Point mutations in a minibinder against a Bacteroidales ATP-binding protein

The target was an ATP-binding protein from Bacteroidales, or possibly one domain of it.

Target sequence: MLMVQLNPFIIEGYLSPEYFCDRVEETALLTRHLTNRCNVALIAPRRLGKSGLIYNCFQKENIREQYHCIYIDIYDTKNLNEFVYALGKGILTALKPKGRKVWEFFLNMLQSLKSTITFDINGNPEWSVGLGDIQAPDITLDEIFAYLEQADKPCLVAIDEFQTVANYPEKTVEATLRKRIQNCHNANFVFSGSKRHMMALMFTSQSRPFYHSSSIMGLEAINEQTYLDFANHHLARNNKEISAAAFTYLYHHFDGITWYIQYVLNMLYTSISDRSLLQEDDVRMAIDSILSQQRFAYQALLYQLTAKQKQLLIAIAQEGKPSSLMSQEFLQKYHLGASTVQGAVKTLLDRDFITQDEGVYQLCDKFLELSLRAG

Starting binder sequence: MSRFFSGELRYLFRAFQLYGKYNDEFSRYDSHDRRNLFRDLLDRHGFSEEEKDGTLDIYDKFFR

This is the structural model for those sequences.
């Protein structure tokens, strides 16, 4: 596919520093910790760009030249076996061995993973379906840490959504990992997570194995003026500019959350409008277009909820950020029963429809919130 | 992170985002043709057979 010009407002993933807004000081801090052999617990809400920050650090020339950089996302893993598989896969991906002979050499160092990889007719590696070949995950984990220790360059290992290990059925996973990480002198780790309360407990509670293991790092929203300058720098490529007032509306409408701002800017960059100066109405139209495109997806998600769960979700969306779902005022305003709220709140939290921080509830997806307010 | 929802909710979300993106094109066809076009769209976007089957089960309940 020939690209006219890449849309500079990246929604998913990381392309290059040119398309990554700011984070200069955060990147320098993360780099300094890792190159000083300090592990990092990176704790911030979803969609503020934690993964982008990690990739921005890993792509730096001095880091790429001196380190093996490994990134894994363990969100969908359910047990130790799946964690070990994800970590092993991350290592092999970072090595990028070419040709079957080179792959076989590296797989001999990771003997427990050898049987999970097959080769196509061109000699390219293919991952097998499932995880049935990891029969002794503790042994495979030992092999992985032995490889990290013996690697020809020190390793930087990022594990995204690290709080996931706390929910595994095996109750010793945190302790098992902490022991091996503590004894590994050729690797340093970034433990990234969006479940802020869980991550804080894991790294700051004296009863937890990762206590005192890492420097704690957070992220704030990118400064509004810095982001406006970034937006206009890239909009200029398509002969467009966003007014300061329009950008203020956009920025605060989504609480400075990068993913939503990038999504709307992405839409504005390619919009059919010939206006060179984008105003608040252009932002509103872009949001409306996004909601229209999303309406079928939201219908499918809401179909998965019971009528009572849906009723509660809509009430939370209408209220915005309710602090008490059991107050008489809230229940009466939305015609809810106390038993309805008690039964539904857990499901909505568990399925990531809503979040609770410091007693305040809100929808996780601000586009869904806007959709529910309109309907 | 690109995930909004876990597991089976996430693939449904992705699938119906695609449906919404192509809705104007799909609306020009009758219901049988739309269903087949939707399945083909899911194929082109890398959905597994299980994910396609689950998506179309929901589609049939919505758009019959």
């Amino acid at each position: 596919m020939l690209m006219v010009q890449l849309n500079p407002f990246i929604i998913e993933g990381y392309l290059s520093p040119e398309y990554f807004c700011d984070r200069v000081e955060e990147t320098a801090l993360l780099t300094r910790h890792l190159t000083n052999r300090c592990n990092v617990a990176l704790i911030a809400p979803r969609r503020l760009g934690k993964s982008g920050l990690i990739y921005n650090c890993f792509q730096k020339e001095n880091i790429r030249e001196q380190y093996h950089c490994i990134y894994i996302d363990i969100y969908d893993t359910k047990n130790l076996n799946e964690f070990v598989y994800a970590l092993g896969k991350g290592i092999l991906t970072a090595l990028k061995p070419k040709g079957r002979k080179v792959w076989e050499f590296f797989l001999n160092m990771l003997q427990s993973l050898k049987s999970t990889i097959t080769f196509d007719i061109n000699g390219n590696p293919e991952w097998s379906v499932g995880l049935g070949d990891i029969q002794a995950p503790d042994i495979t984990l030992d092999e992985i840490f032995a490889y990290l220790e013996q690697a020809d360059k020190p390793c930087l290992v990022a594990i995204d959504e690290f709080q996931t290990v706390a929910n595994y059925p095996e109750k010793t996973v945190e302790a098992t990992l902490r022991k091996r990480i503590q004894n590994c002198h050729n690797a340093n780790f970034v433990f990234s997570g969006s479940k802020r309360h869980m991550m804080a407990l894991m790294f700051t509670s004296q009863s937890r194995p990762f206590y005192h293991s890492s420097s704690i790092m957070g992220l704030e929203a990118i400064n509004e003026q810095t982001y406006l300058d970034f937006a206009n720098h890239h909009l200029a490529r398509n002969n467009k500019e966003i007014s300061a007032a329009a950008f203020t509306y956009l920025y605060h409408h989504f609480d400075g959350i990068t993913w939503y701002i990038q999504y709307v800017l992405n839409m504005l960059y390619t919009s059919i409008s010939d206006r060179s100066l984008l105003q608040e109405d252009d932002v509103r139209m872009a949001i409306d277009s996004i909601l229209s495109q999303q309406r079928f997806a939201y219908q499918a998600l809401l179909y998965q909820l019971t009528a009572k769960q849906k009723q509660l979700l809509i009430a939370i969306a209408q209220e915005g950020k309710p602090s008490s779902l059991m107050s008489q005022e809230f229940l009466q305003k939305y015609h809810l029963g106390a038993s309805t709220v008690q039964g539904a709140v857990k499901t909505l939290l568990d399925r990531d429809f809503i979040t609770q921080d410091e007693g305040v509830y809100q929808l996780c997806d601000k586009f869904l919130e806007l959709s529910l307010r309109a309907g | 992170m690109s995930r909004f929802f876990s597991g089976e909710l996430r693939y449904l979300f992705r699938a119906f985002q695609l449906y919404g993106k192509y809705n104007d094109e799909f609306s020009r066809y009758d219901s049988h043709d739309r269903r087949n076009l939707f399945r083909d769209l899911l194929d082109r976007h890398g959905f597994s057979e299980e994910e396609k089957d689950g998506t179309l089960d929901i589609y049939d309940k919505f758009f019959r």

All structures and effects on binding described here were computed, not measured.

1. In terms of predicted binding, R3->P was neither a gain nor a loss relative to the starting design. In the binder's N-terminal loop, R3 had formed a salt bridge with target D73 and rested against target Y75. Proline gave up both and lay against target W259, which binder F4 no longer touched. The new nonpolar contact may have offset the lost charge pair, or that pair may have contributed little. The starting design remained the reference, meaning the best design so far and the one on which the next mutation was made.

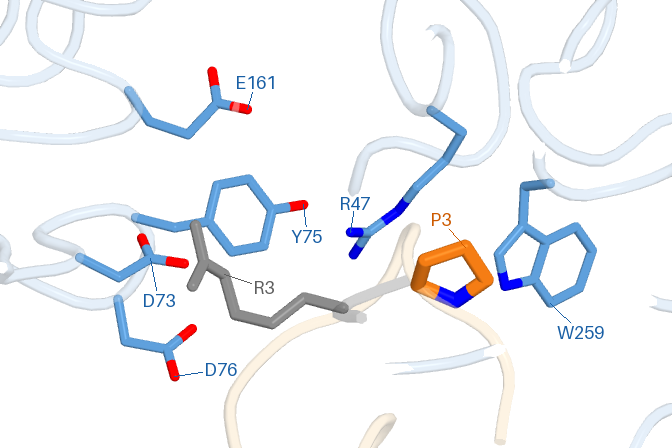
The R3->P site with target D73, Y75 and W259, showing the old side chain in gray, the new one in orange and target residues in blue. Here and below, any dashes link polar atoms that lie close in one sampled model; the text counts only contacts that most of the models share.

2. The verdict on N23->Y was a predicted gain. Position 23 lay in the binder's first helix and touched F296, on a target helix, both before and after the mutation. Tyrosine offers a phenylalanine a broad aromatic surface where asparagine has only a small polar amide, which probably explained the improvement. Contacts also shifted elsewhere: binder M1 gained a backbone hydrogen bond to target E12, for example, while binder I58 and K61 lost touch with target Y303. This design became the reference, and Y23 was carried forward.

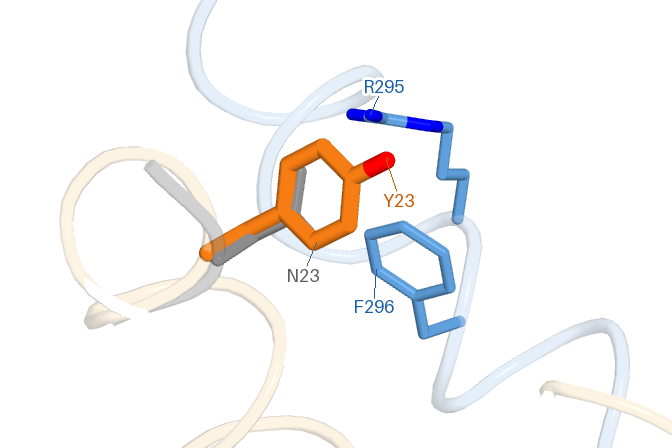
The N23->Y site with target R295 and F296.

3. With F13->Y applied, binding to the target was predicted to be enhanced. F13, in the binder's first helix, had sat against target A297, Y298 and L301. Tyrosine kept the L301 contact, lost the other two and formed a hydrogen bond with target Q294. The site seemed to suit a ring with a polar tip, able to meet both a leucine and a glutamine. The binder's loop also gained backbone hydrogen bonds, from R3 to target R47 and from S6 to target R351, so the benefit may not have been purely local. The design carrying Y13 and Y23 became the reference.

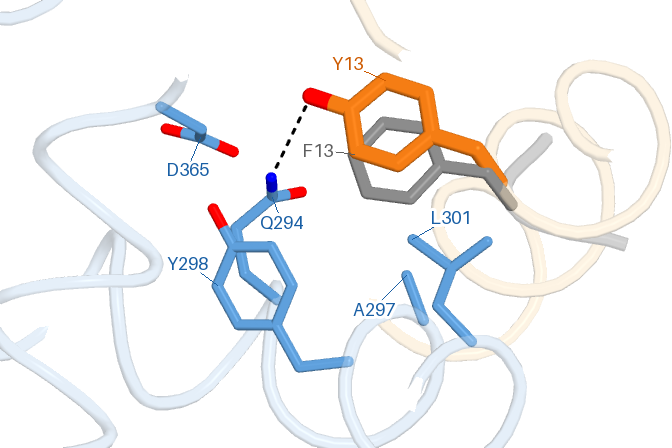
The F13->Y site with target Q294, A297, Y298 and L301.

4. After R3->I, the binder was expected to bind the target far less readily. In the reference, binder R3 made a backbone hydrogen bond to target R47. Isoleucine made one to target R46 instead and leaned on R47, while binder S6 lost both its hydrogen bond and its packing with target R351. A beta-branched side chain may have pushed the loop into a poorer arrangement. Loss of charge alone was a weak explanation, since proline had been tolerated here, although in an earlier background. The mutation was dropped.

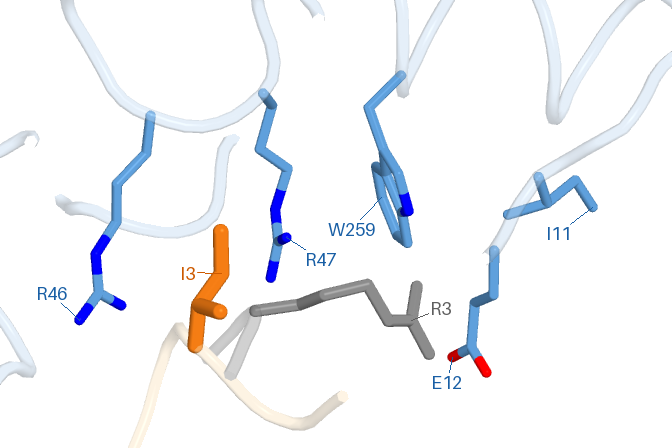
The R3->I site with target E12, R46 and R47.

5. For modelled binding, R10->K was a large step backward from the reference. R10, in the binder's first helix, formed a salt bridge with D76 in a target loop, and lysine formed one too. Farther off, the backbone hydrogen bonds of binder R3 and S6 disappeared, as did a contact between binder F5 and target L368. Lysine is shorter than arginine and has fewer ways to donate hydrogen bonds, but with the charge pair intact, the contacts did not explain so large a loss. R10 stayed.

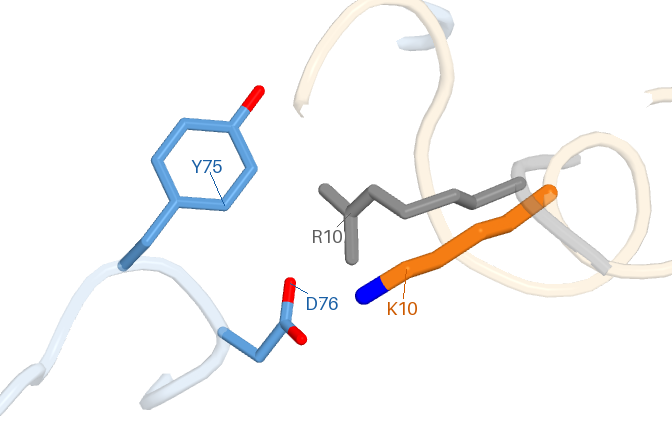
The R10->K site with target Y75 and D76.

6. Y19->F came out neutral in the predictions. Both rings lay against target F296 from the binder's first helix, one turn from Y23. Removing the hydroxyl preserved that contact, suggesting that the group added little here, in contrast to binder position 13. The reference was unchanged.

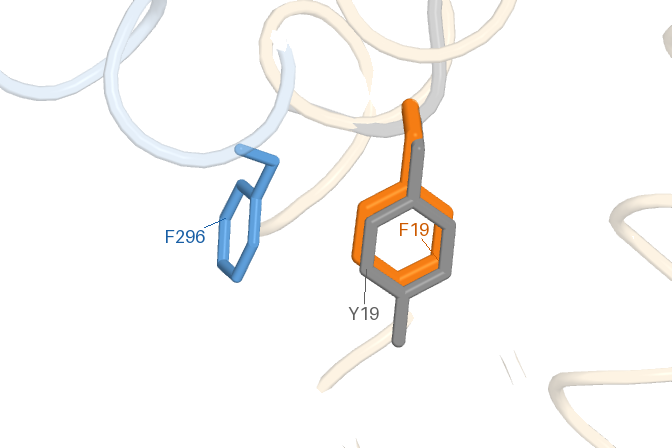
The Y19->F site with target F296.

7. With Y19->K in place, computed binding was maintained. Lysine still touched target F296, presumably through the hydrocarbon portion of its side chain. Together with the phenylalanine variant, this suggested that binder position 19 did not need a ring, perhaps because binder F16 and Y23 already supplied aromatic partners for F296. The reference kept Y19.

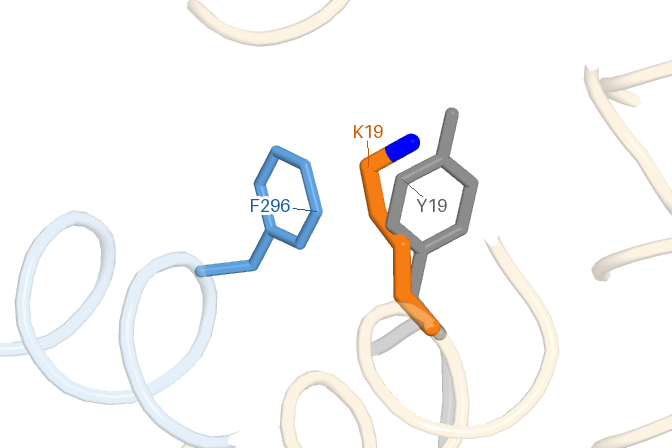
The Y19->K site with target F296.

8. Carrying F4->S, the binder was predicted to bind the target about as before. F4, in the N-terminal loop, had packed against target R47, W259 and D365. Serine exchanged that packing for a hydrogen bond to R47. Either the polar contact compensated for the ring, or the ring mattered less than its spread of contacts implied. The mutation was not carried forward.

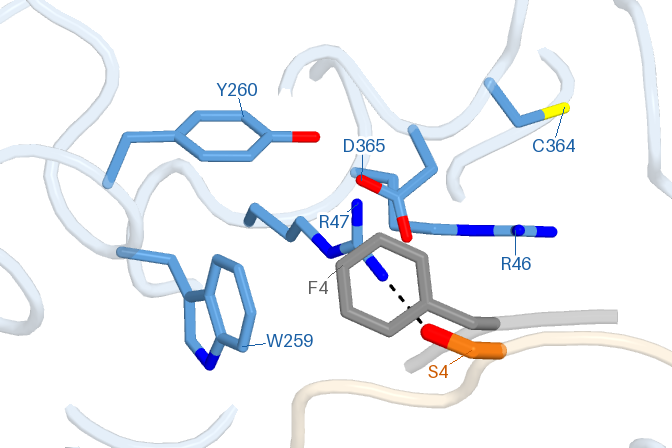
The F4->S site with target R47, W259 and D365.

9. In terms of predicted binding, S2->R fell far behind the reference. Binder S2, near the tip of the loop, had no consistent contact with the target in the reference. Arginine reached target E12 but lay against it without forming a salt bridge, and binder S6 lost its packing against target R351. The bulkier residue may have disturbed the loop, though these small changes did not account for the size of the loss. Placing a positive charge beside an acidic residue was not enough, and S2 was retained.

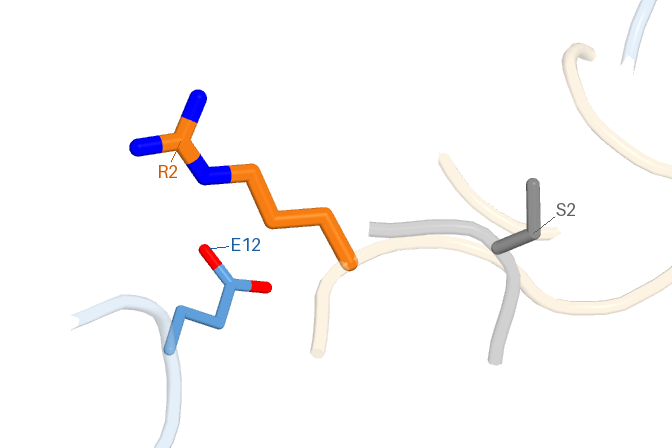
The S2->R site with target E12, with the old binder laid onto the new pose.

10. For F5->I, the computed verdict was a heavy loss. From the binder's loop, F5 had reached a hydrophobic patch formed by target L301, F353 and L368. Isoleucine kept L301 and F353 but missed L368, and binder R3 lost its backbone hydrogen bond to target R47. Because both side chains are nonpolar, the difference probably lay in shape: a flat ring reaches farther and can pair with target F353 in a way that a short, branched chain cannot. F5 stayed in the reference.

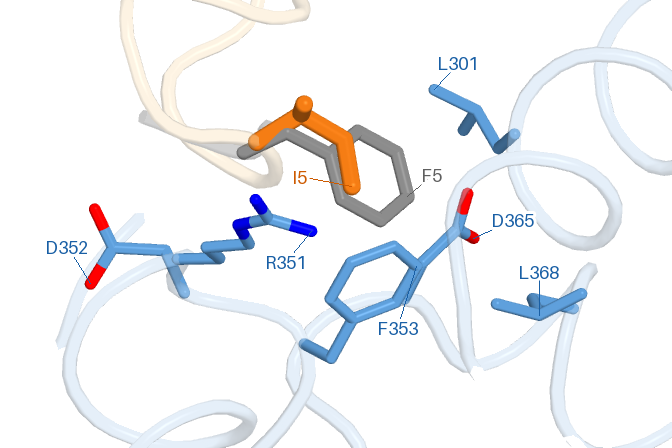
The F5->I site with target L301, F353 and L368.

11. With F62->L applied, binding was expected to be stronger. Position 62, in the binder's third helix, contacted Y303 on a target helix with either side chain. Binder F5 regained target D352 and binder Y13 gained target A297, while the backbone hydrogen bonds of binder R3 and S6 and the contact of F5 with target L368 were lost. The smaller leucine may have fitted more comfortably against Y303, but the contacts did not settle the cause. Nearly the same distant changes had accompanied the large loss with R10->K, so they were a poor guide to outcome. This design became the reference, carrying Y13, Y23 and L62.

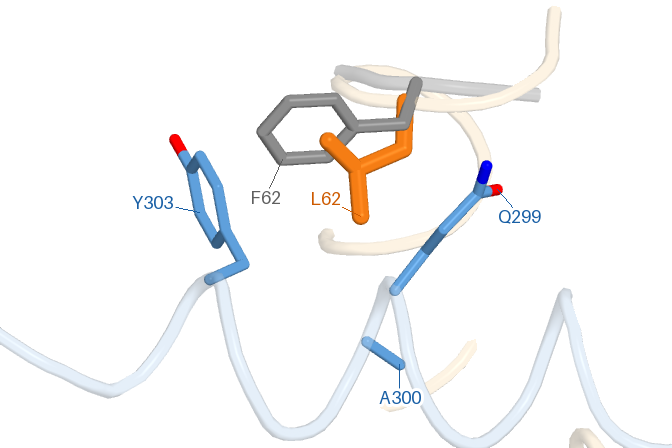
The F62->L site with target Q299, A300 and Y303.

12. Given F4->W, the modelled binder bound the target much as before. Tryptophan kept the loop's contacts with target R47, W259 and D365 and extended them to target Y260 and C364. The wider footprint brought no clear advantage. Since serine had also been neutral, binder position 4 appeared largely indifferent to side-chain size. The reference kept F4.

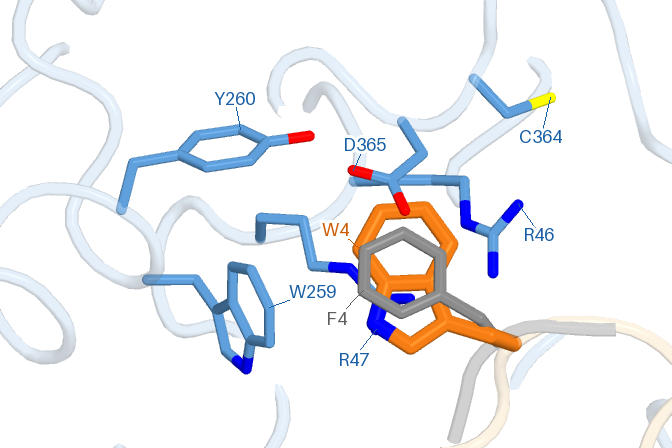
The F4->W site with target R47, W259, Y260, C364 and D365.

13. As to predicted binding, E8->R left the design level with the reference. E8, early in the binder's first helix, had made no lasting contact with the target. Arginine formed a hydrogen bond with target Q304, and binder R3 picked up a salt bridge with target E161. Polar contacts must repay the cost of shedding water and fixing flexible side chains, which may be why these brought no net gain. The mutation was set aside.

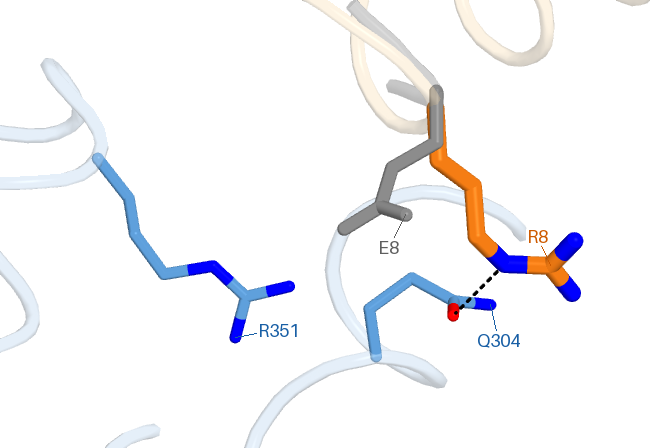
The E8->R site with target Q304 and R351.

14. The prediction for R10->N was neutral. Asparagine lost the first helix's salt bridge to target D76 and found no stable partner of its own. Binder R3, however, now paired with D76 and lay against target Y75, and binder S6 touched target R351. One arginine may thus have stood in for another. That reading would fit the poor result with lysine, where R3 did not take over, although the two mutations were made on different references. R10 was retained.

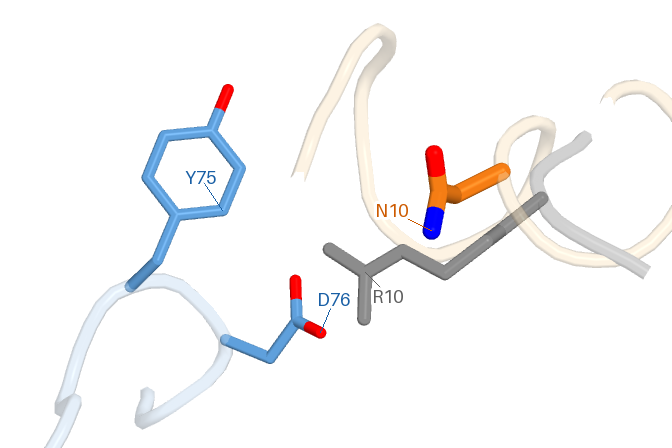
The R10->N site with target Y75 and D76.

The best design overall was design 11, which combined F13->Y, N23->Y and F62->L. It ranked far above the start in predicted binding, and its interface was modelled with confidence.

Final binder sequence: MSRFFSGELRYLYRAFQLYGKYYDEFSRYDSHDRRNLFRDLLDRHGFSEEEKDGTLDIYDKLFR

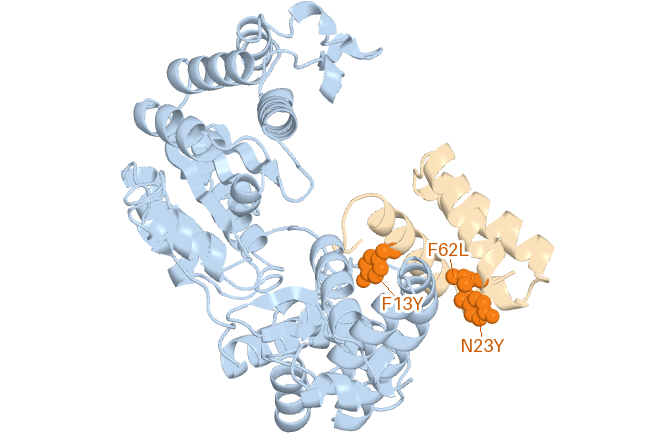
The whole final complex, with the target in pale blue, the binder in pale orange and the side chains that differ from the start as orange spheres.

The predictions favored a binder that covered the target's helical surface from Q294 to Q304, and nearby F353, with mostly aromatic and aliphatic side chains. On the binder, that meant phenylalanine at position 5 against target L301 and F353, tyrosine at 13 to touch L301 while hydrogen bonding to target Q294, tyrosine at 23 against target F296, and leucine in preference to phenylalanine at 62 against target Y303. Binder L9, L12, F16, Q17, I58, K61 and F63 also lined this surface, but they were never varied, so their individual importance remained untested. At target D76, the results were consistent with a preference for an arginine partner, supplied in the final design by binder R10.

The predictions strongly disfavored arginine at binder position 2, isoleucine at 3 or 5, and lysine at 10, so neither a matching charge nor similar hydrophobicity made a mutation safe. Binder positions 4 and 19 accepted quite different side chains, and extra contacts from positions 4 and 8 brought no predicted benefit.